Mutational analysis of a nanobody designed against sex hormone-binding globulin

The target was the laminin G-like domain of human sex hormone-binding globulin.

Target sequence: VHLSNGPGQEPIAVMTFDLTKITKTSSSFEVRTWDPEGVIFYGDTNPKDDWFMLGLRDGRPEIQLHNHWAQLTVGAGPRLDDGRWHQVEVKMEGDSVLLEVDGEEVLRLRQVSGPLTSKRHPIMRIALGGLLFPASNLRLPLVPALDGCLRRDSWLDKQAEISASAPTSLRSC

Starting nanobody, numbered sequentially along the chain: EVQLVESGGGLVQPGRSLTLSCAASGSISSKNDMGWYRQAPGKQRELVAAIYKTAIAYADSVKGRFTISRDNAKNSIYLQMNSLRPEDTALYYCARFGDTEDEKDYWGQGTQVTVSS

Here is the predicted structure of the unmutated complex.
């Protein structure tokens, strides 16, 4: 599926999860793009004080996050804007966030989160290809639209999913 | 075993600078991720700055003011803290993280930084 819908700033899909029922805290997908900048996915339990974003800047993965434990922007890993399919996995391991690209750990952020099961607001939203707040609210702004493709995606725990929606028509790659 | 000893904390006025040091001893690899964390009273411990294998990360509240560095010959990391503010007041910890599931994480005892007029 294409990560950008027409206007390029809206998510192509939004999913909600009941964190009290969650047993799997990893998400994975394959992405293909020539675009060096944009949002792959965003997640929050509160868009003002508990959110994260994975995107590309200068072709490389970038994590931005904002919560009680950390407010940071960090990039790592190889360029992904080479038109090839890349496997990406994000794991929430206790207080840590792990990013793997093509089977290799590229970043492990320690003590940057609390466990997903102990969040005060136990409903998590995940947005694909866009943000759930204005891009100016990012810790380091970027252009959110990513001209790229997503496939073989798995987001957290399907058994804990409450709802899923697509604000606009999805486009095939 | 690894031991981490922080030093360089103290009481300073706003706008001043401090340099924190963390010396690692014991069985050490220069490849392990290391970082500085801080905890103010009544708050969660938070990341300040870290050196990862492929990146250096800073909390946004300190970016541009603080600089983390590593001296592998001395098995040490440093935190240069410039333009200190009262909100930087905290107990600052050094940490060294294991590379594998079998390798422990190690934390220092902390050094107090107090920024007050």
């Amino acid at each position: 599926v294409h990560l950008s819908n027409g206007p390029g700033q809206e998510p192509i899909a939004v999913m909600t999860f009941d964190l009290t029922k969650i047993t799997k805290t990893s998400s994975s997908f394959e992405v293909r793009t020539w675009d060096p900048e944009g949002v792959i996915f965003y997640g929050d339990t509160n868009p003002k004080d508990d959110w994260f974003m994975l995107g590309l800047r200068d072709g490389r993965p970038e994590i931005q996050l904002h919560n009680h434990w950390a407010q940071l922007t960090v990039g790592a890993g190889p360029r992904l804007d080479d038109g090839r399919w890349h496997q990406v996995e994000v794991k929430m391991e206790g207080d840590s966030v792990l990013l793997e690209v093509d089977g290799e750990e590229v970043l492990r952020l320690r003590q940057v989160s609390g466990p997903l099961t102990s969040k005060r607001h136990p409903i998590m939203r995940i947005a694909l290809g866009g943000l759930l707040f204005p891009a100016s609210n990012l810790r380091l702004p970027l252009v959110p639209a990513l001209d790229g493709c997503l496939r073989r995606d798995s987001w957290l725990d399907k058994q804990a999913e409450i709802s899923a929606s697509a604000p606009t028509s999805l486009r095939s790659c | 075993e690894v031991q981490l000893v922080e030093s360089g904390g103290g009481l300073v006025q706003p706008g001043r600078s401090l340099t924190l040091s963390c010396a690692a001893s014991g069985s050490i690899s220069s490849k392990n991720d290391m970082g500085w964390y801080r905890q103010a009273p009544g708050k969660q411990r938070e990341l300040v700055a870290a050196i990862y294998k492929t990146a250096i990360a800073y909390a946004d509240s300190v970016k541009g003011r603080f600089t983390i560095s590593r001296d592998n010959a001395k098995n040490s990391i440093y935190l240069q803290m410039n333009s200190l503010r009262p909100e930087d007041t905290a107990l600052y910890y050094c940490a060294r993280f294991g590379d594998t599931e079998d390798e422990k994480d190690y934390w220092g005892q902390g050094t107090q930084v107090t920024v007050s007029s």

Every structure and outcome below reflects a computed view of the interface, not a laboratory measurement.

Mutant 1, K53→R/I56→T/A57→M/F97→L, ranked worse than the starting nanobody, which remained the baseline. Binder A57 had rested against target V74 and binder F97 against target R110, while the other two positions had no stable partner. The mutant could not be placed reliably on the target, so the loss could not be traced to one mutation.

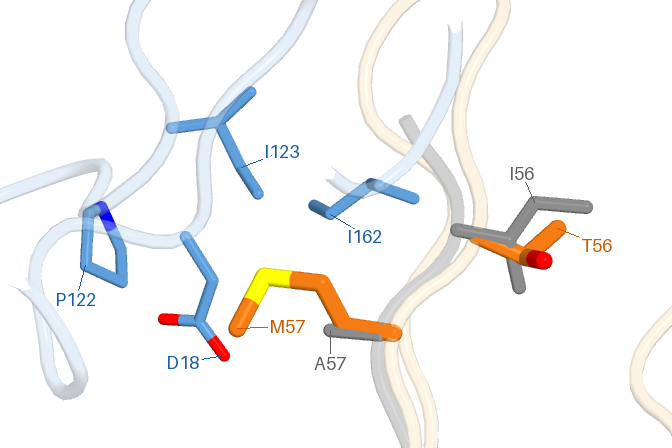
A57→M and I56→T near target D18, P122, I123 and I162, with the previous binder overlaid on the new pose (old side chains gray, new ones orange, target residues blue). Each close-up shows one of several predicted models, with close polar atoms joined by dashes; the text goes by what most predictions agree on, which may be fewer bonds.

Mutant 2, Y52→W/D99→E, had stronger predicted binding and became the baseline. In CDR2, Y52 had covered target L107, R108 and L109, whereas the larger W52 lay along the same strand from E105 to R108. In CDR3, E99 just reached target R108, where D99 had made no lasting contact. Binder D33 also gained a salt bridge to that arginine, and binder D60 and K63 gained hydrogen bonds to the backbone of target T73. The broad indole plausibly suited the strand's surface, although neither mutation was tested alone.

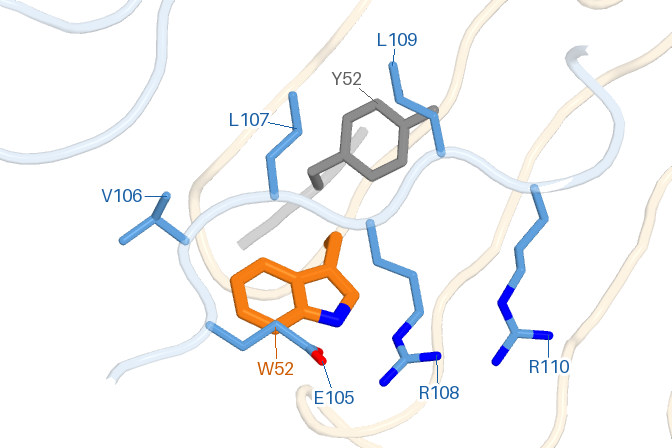
Y52→W beside target residues E105 to R110.

Mutant 3, S29→T/D33→E/A55→V/F97→H, ranked better, and all four mutations were carried forward. In CDR1, D33 had formed salt bridges with target R108 and R110; the longer E33 instead lay against L109 and R110 and hydrogen-bonded to the latter's backbone. In CDR2, A55 had only grazed target V106 and L107, while V55 made a nonpolar contact with target A76. Binder H97 kept target R110 but lost Q111, and binder position 29 stayed out of the interface. No single mutation could be credited.

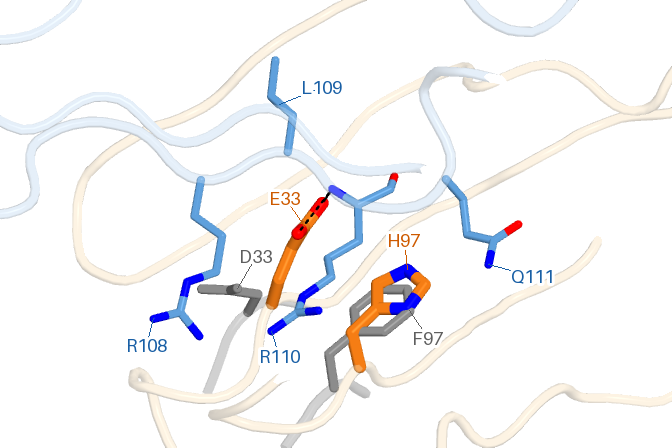
D33→E and F97→H with target R108, L109, R110 and Q111.

Mutant 4, G98→Q, was far inferior by the score. This CDR3 glycine had lightly brushed target R108 and R110, and with glutamine no dependable pose emerged. The loop may need glycine's small size or backbone freedom.

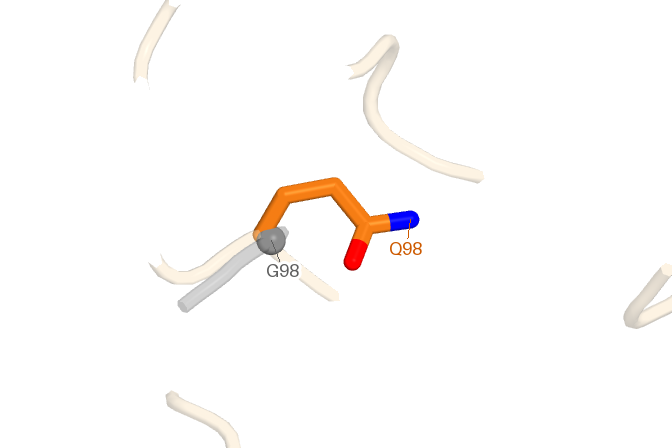
G98→Q, with no target residue near enough to draw.

In mutant 5, E99→Q was predicted to be very harmful. Binder E99 had hydrogen-bonded to target R108 through its backbone, and the mutant had no well-defined placement. Glutamine is close to glutamate in shape, which suggested that negative charge helped near this arginine, though the backbone bond alone did not explain the loss.

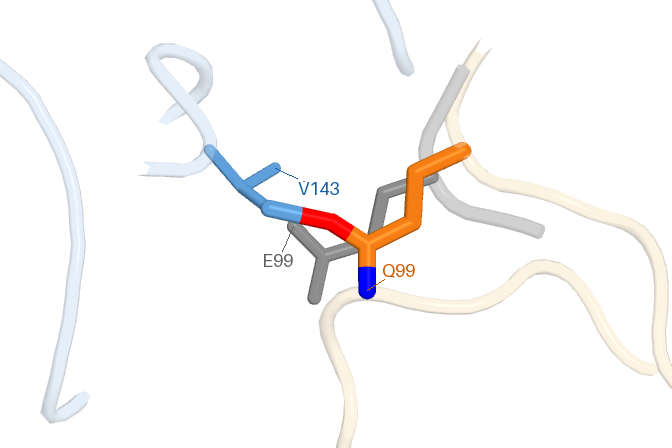
E99→Q near target V143, with the previous binder overlaid on the new pose.

Mutant 6, E33→D/K53→R/E99→D/E101→S, had weaker predicted binding. Binder D33 traded the hydrogen bond to the target R110 backbone for a salt bridge, and binder D99 replaced its backbone bond to target R108 with another. Binder R53 reached the backbone of target E105, and S101 removed a CDR3 negative charge from beside target E93. These mostly favorable-looking contacts did not account for the decline, and mutant 3 remained the baseline.

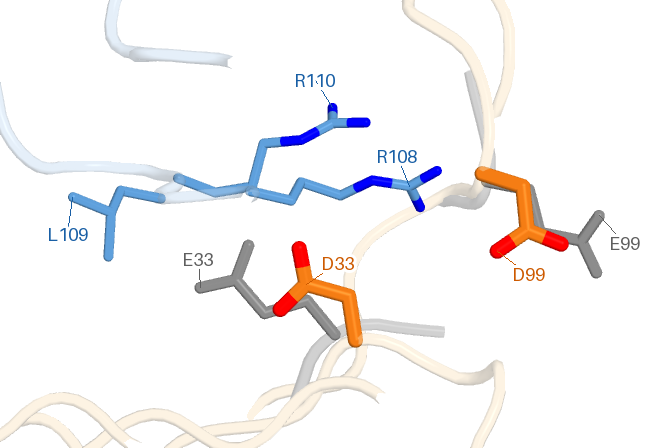
E33→D and E99→D with target R108, L109 and R110.

Mutant 7, W52→F/A57→T/H97→R/E99→W, ranked far worse. The original residues had met the target at E105 to R108, V74, R110 and R108, respectively, and the new complex was too uncertain to interpret. Placing an arginine beside target R110 while removing a nearby acid may have caused repulsion, but the effects could not be separated.

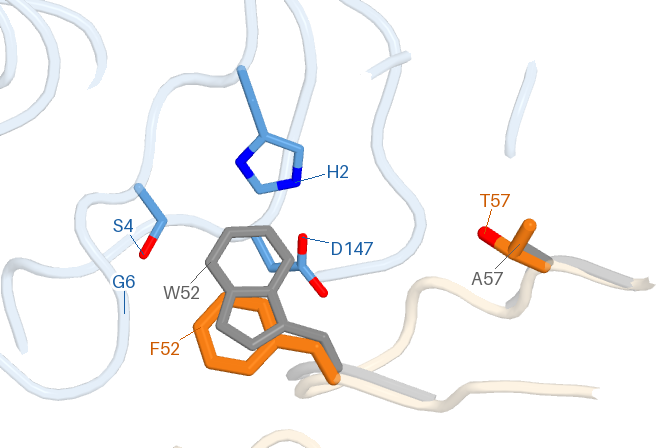
W52→F and A57→T near target H2, S4, G6 and D147, with the previous binder overlaid on the new pose.

Mutant 8, the reversion H97→F, was superior by the score and became the baseline. Histidine at this CDR3 position had contacted only target R110, whereas phenylalanine covered both R110 and Q111. Its larger, nonpolar ring probably fitted better against the aliphatic stems of those side chains. The gain in mutant 3 therefore seemed to have come despite F97→H.

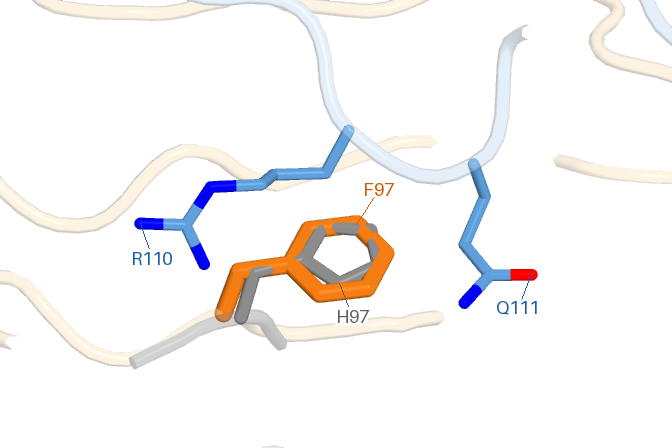
H97→F with target R110 and Q111.

Predicted binding of mutant 9, E99→M, was much weaker. The baseline's backbone bond to target R108 gave way to an unreliable pose. As with glutamine, a flexible but neutral side chain apparently could not stand in for glutamate.

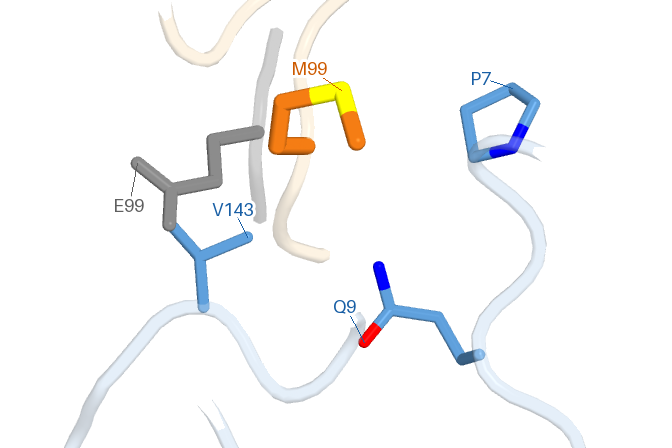
E99→M near target P7, Q9 and V143, with the previous binder overlaid on the new pose.

In mutant 10, E33→D/V55→I was predicted to be harmless but no improvement, and was not kept. Binder D33 formed a salt bridge with target R110 in place of the bond to its backbone, and binder I55 left target A76 to skim V106 and L107. Binder D60 gained a hydrogen bond to target T73, while binder R45, E99 and D105 lost polar links to target Q111, R108 and R110, respectively. Gains and losses may have roughly cancelled.

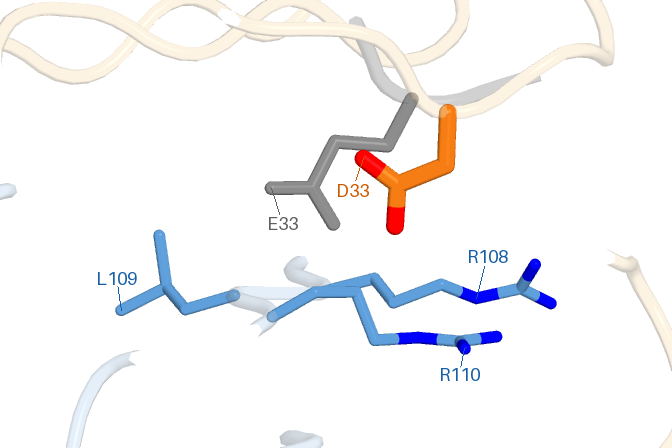
E33→D with target R108, L109 and R110.

Mutant 11, E33→Q/F97→W, ranked far worse. Binder Q33 reproduced the glutamate's contacts without its charge, and binder W97 touched target R110 but not Q111. In the framework, R45 lost its hydrogen bond to target Q111, and Q44 left target H68 and W69, with binder E46 taking up W69. Either lost attraction to the target arginines or a shift forced by the bulkier ring could have been responsible.

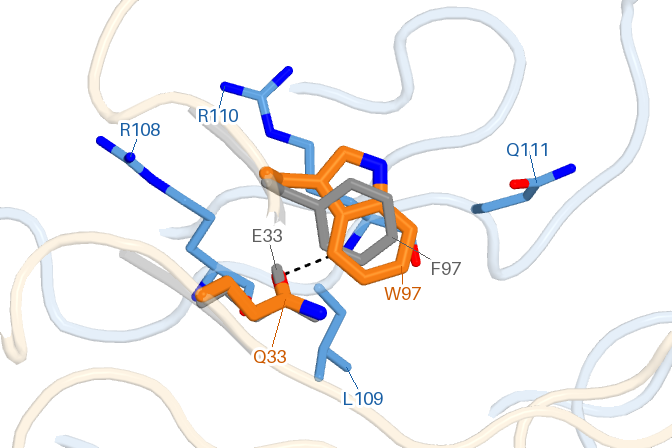
E33→Q and F97→W with target R108, L109, R110 and Q111.

Mutant 12, E99→W, was much inferior by the score. Where glutamate had supported a backbone bond to target R108, tryptophan gave no trustworthy pose. This mutation alone might thus have sufficed to cause the drop in mutant 7.

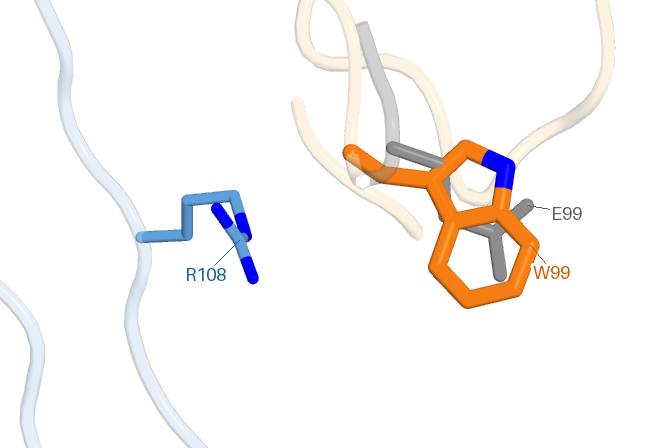
E99→W with target R108.

Mutant 13, S30→D/M34→V/E99→V/E101→S, had weaker predicted binding. Neither CDR1 position, 30 or 34, engaged the target before or after, and binder S101 had no partner. Binder V99 kept the backbone bond to target R108, so an acid there was not essential to the pose in this combination. Binder E33 gained a salt bridge to target R110, but binder Q44 lost target H68 and binder D60 lost target L72 and T73. These framework losses may have outweighed the gain.

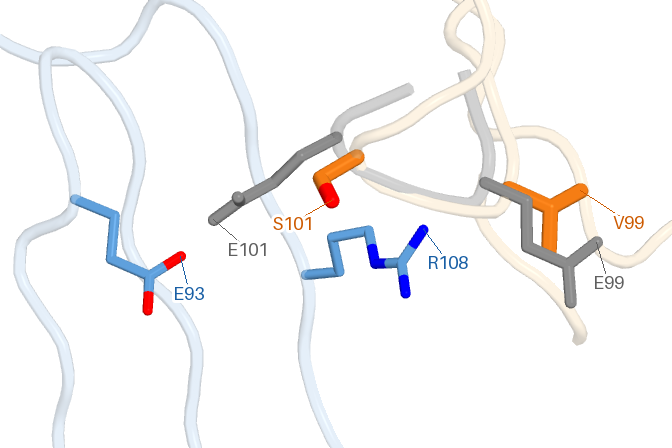
E99→V and E101→S with target E93 and R108.

In mutant 14, E33→G/W52→D/V55→F/Y58→L was predicted to be very harmful. The replaced residues had contacted target E105 to R110, A76 and, marginally, Q71 to T73, and no reliable complex was obtained. Losing the packing of binder E33 and W52 together was a plausible but unconfirmed cause.

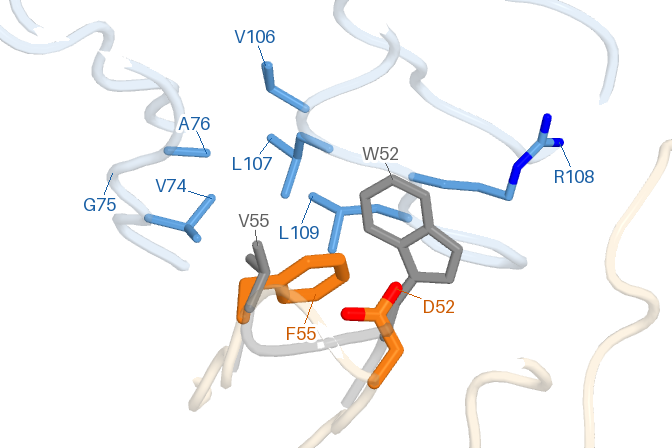
V55→F and W52→D with target V74 to A76 and V106 to L109.

Mutant 15, Y58→D, ranked worse. The CDR2 tyrosine had only skirted target Q71, L72 and T73, and aspartate kept just a faint contact with L72. Binder D60 lost its contact with target L72 and its bond to the T73 backbone, and binder Q44 lost target H68. The ring may have helped seat the neighboring framework despite contributing little directly.

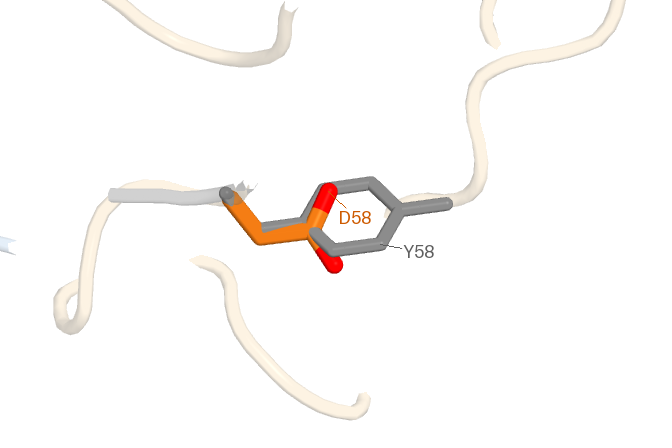
Y58→D, with no target residue near enough to draw.

Mutant 16, E101→K, was inferior by the score. Binder E101 had sat near the like-charged target E93, yet lysine formed no salt bridge there. Binder E33 picked up target R108, while the framework shifted as in mutant 11, losing the contacts of binder Q44 and the hydrogen bond of R45. The apparent repulsion was probably not limiting.

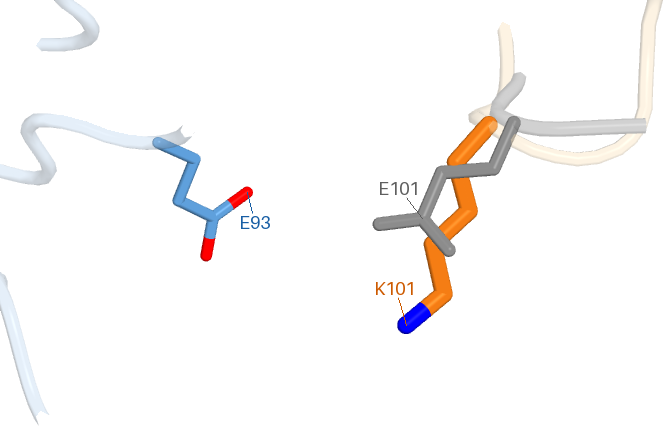
E101→K with target E93.

Mutant 17, W52→D/A57→L/G98→W/D105→Y, had much weaker predicted binding. It removed the indole from the target strand, enlarged the residues facing target V74 and R108, and eliminated the acid through which binder D105 paired with target R110. Any of these could have contributed, as the pose was too uncertain to read.

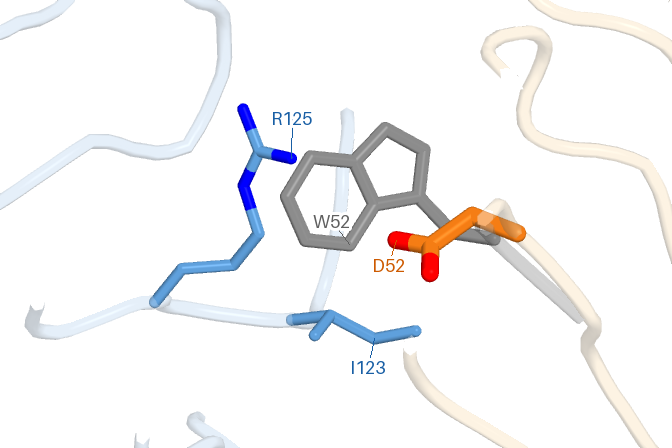
W52→D near target I123 and R125, with the previous binder overlaid on the new pose.

The best design overall was mutant 8, which differed from the start by S29→T/D33→E/Y52→W/A55→V/D99→E. It ranked far better than the starting nanobody, and its interface was predicted with confidence.

Final sequence: EVQLVESGGGLVQPGRSLTLSCAASGSITSKNEMGWYRQAPGKQRELVAAIWKTVIAYADSVKGRFTISRDNAKNSIYLQMNSLRPEDTALYYCARFGETEDEKDYWGQGTQVTVSS

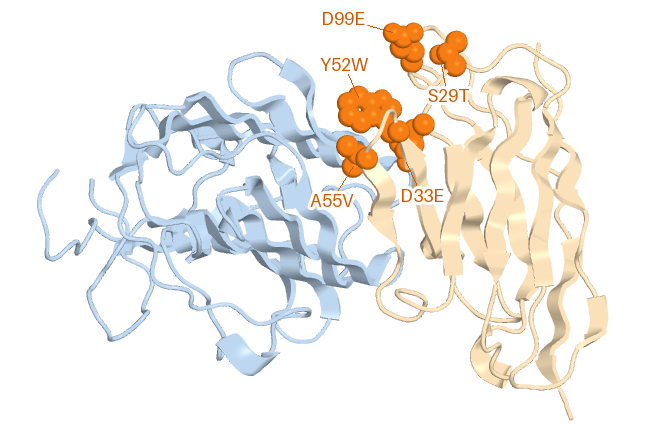
The final complex, with the target pale blue, the binder pale orange and side chains that differ from the start as orange spheres.

Overall, the predictions favored a binder that covered two stretches of the target, E105 to V112 and H68 to A76. Along the first, they favored aromatic packing from binder W52 and F97, together with acids at binder positions 33, 99 and 105 around target R108 and R110. Single mutations gave the clearest support for F97, G98 and E99, while aspartate at 33 was tolerated alongside I55. Along the second stretch, the favored design set compact nonpolar V55 and A57 against target A76 and V74 and retained binder Y58. The framework carried much of the rest: Y37, R45 and W107 met target R110 or Q111, Q44 and L47 met target W69, and D60 and K63 bonded to the backbone of the target Q71 to T73 strand, with D60 also pairing with target R139. The predictions disfavored neutral replacements for binder E99, a larger residue at 98, histidine at 97, aspartate at 58 and lysine at 101, as well as the combinations that shrank W52. Added salt bridges did not by themselves ensure stronger predicted binding.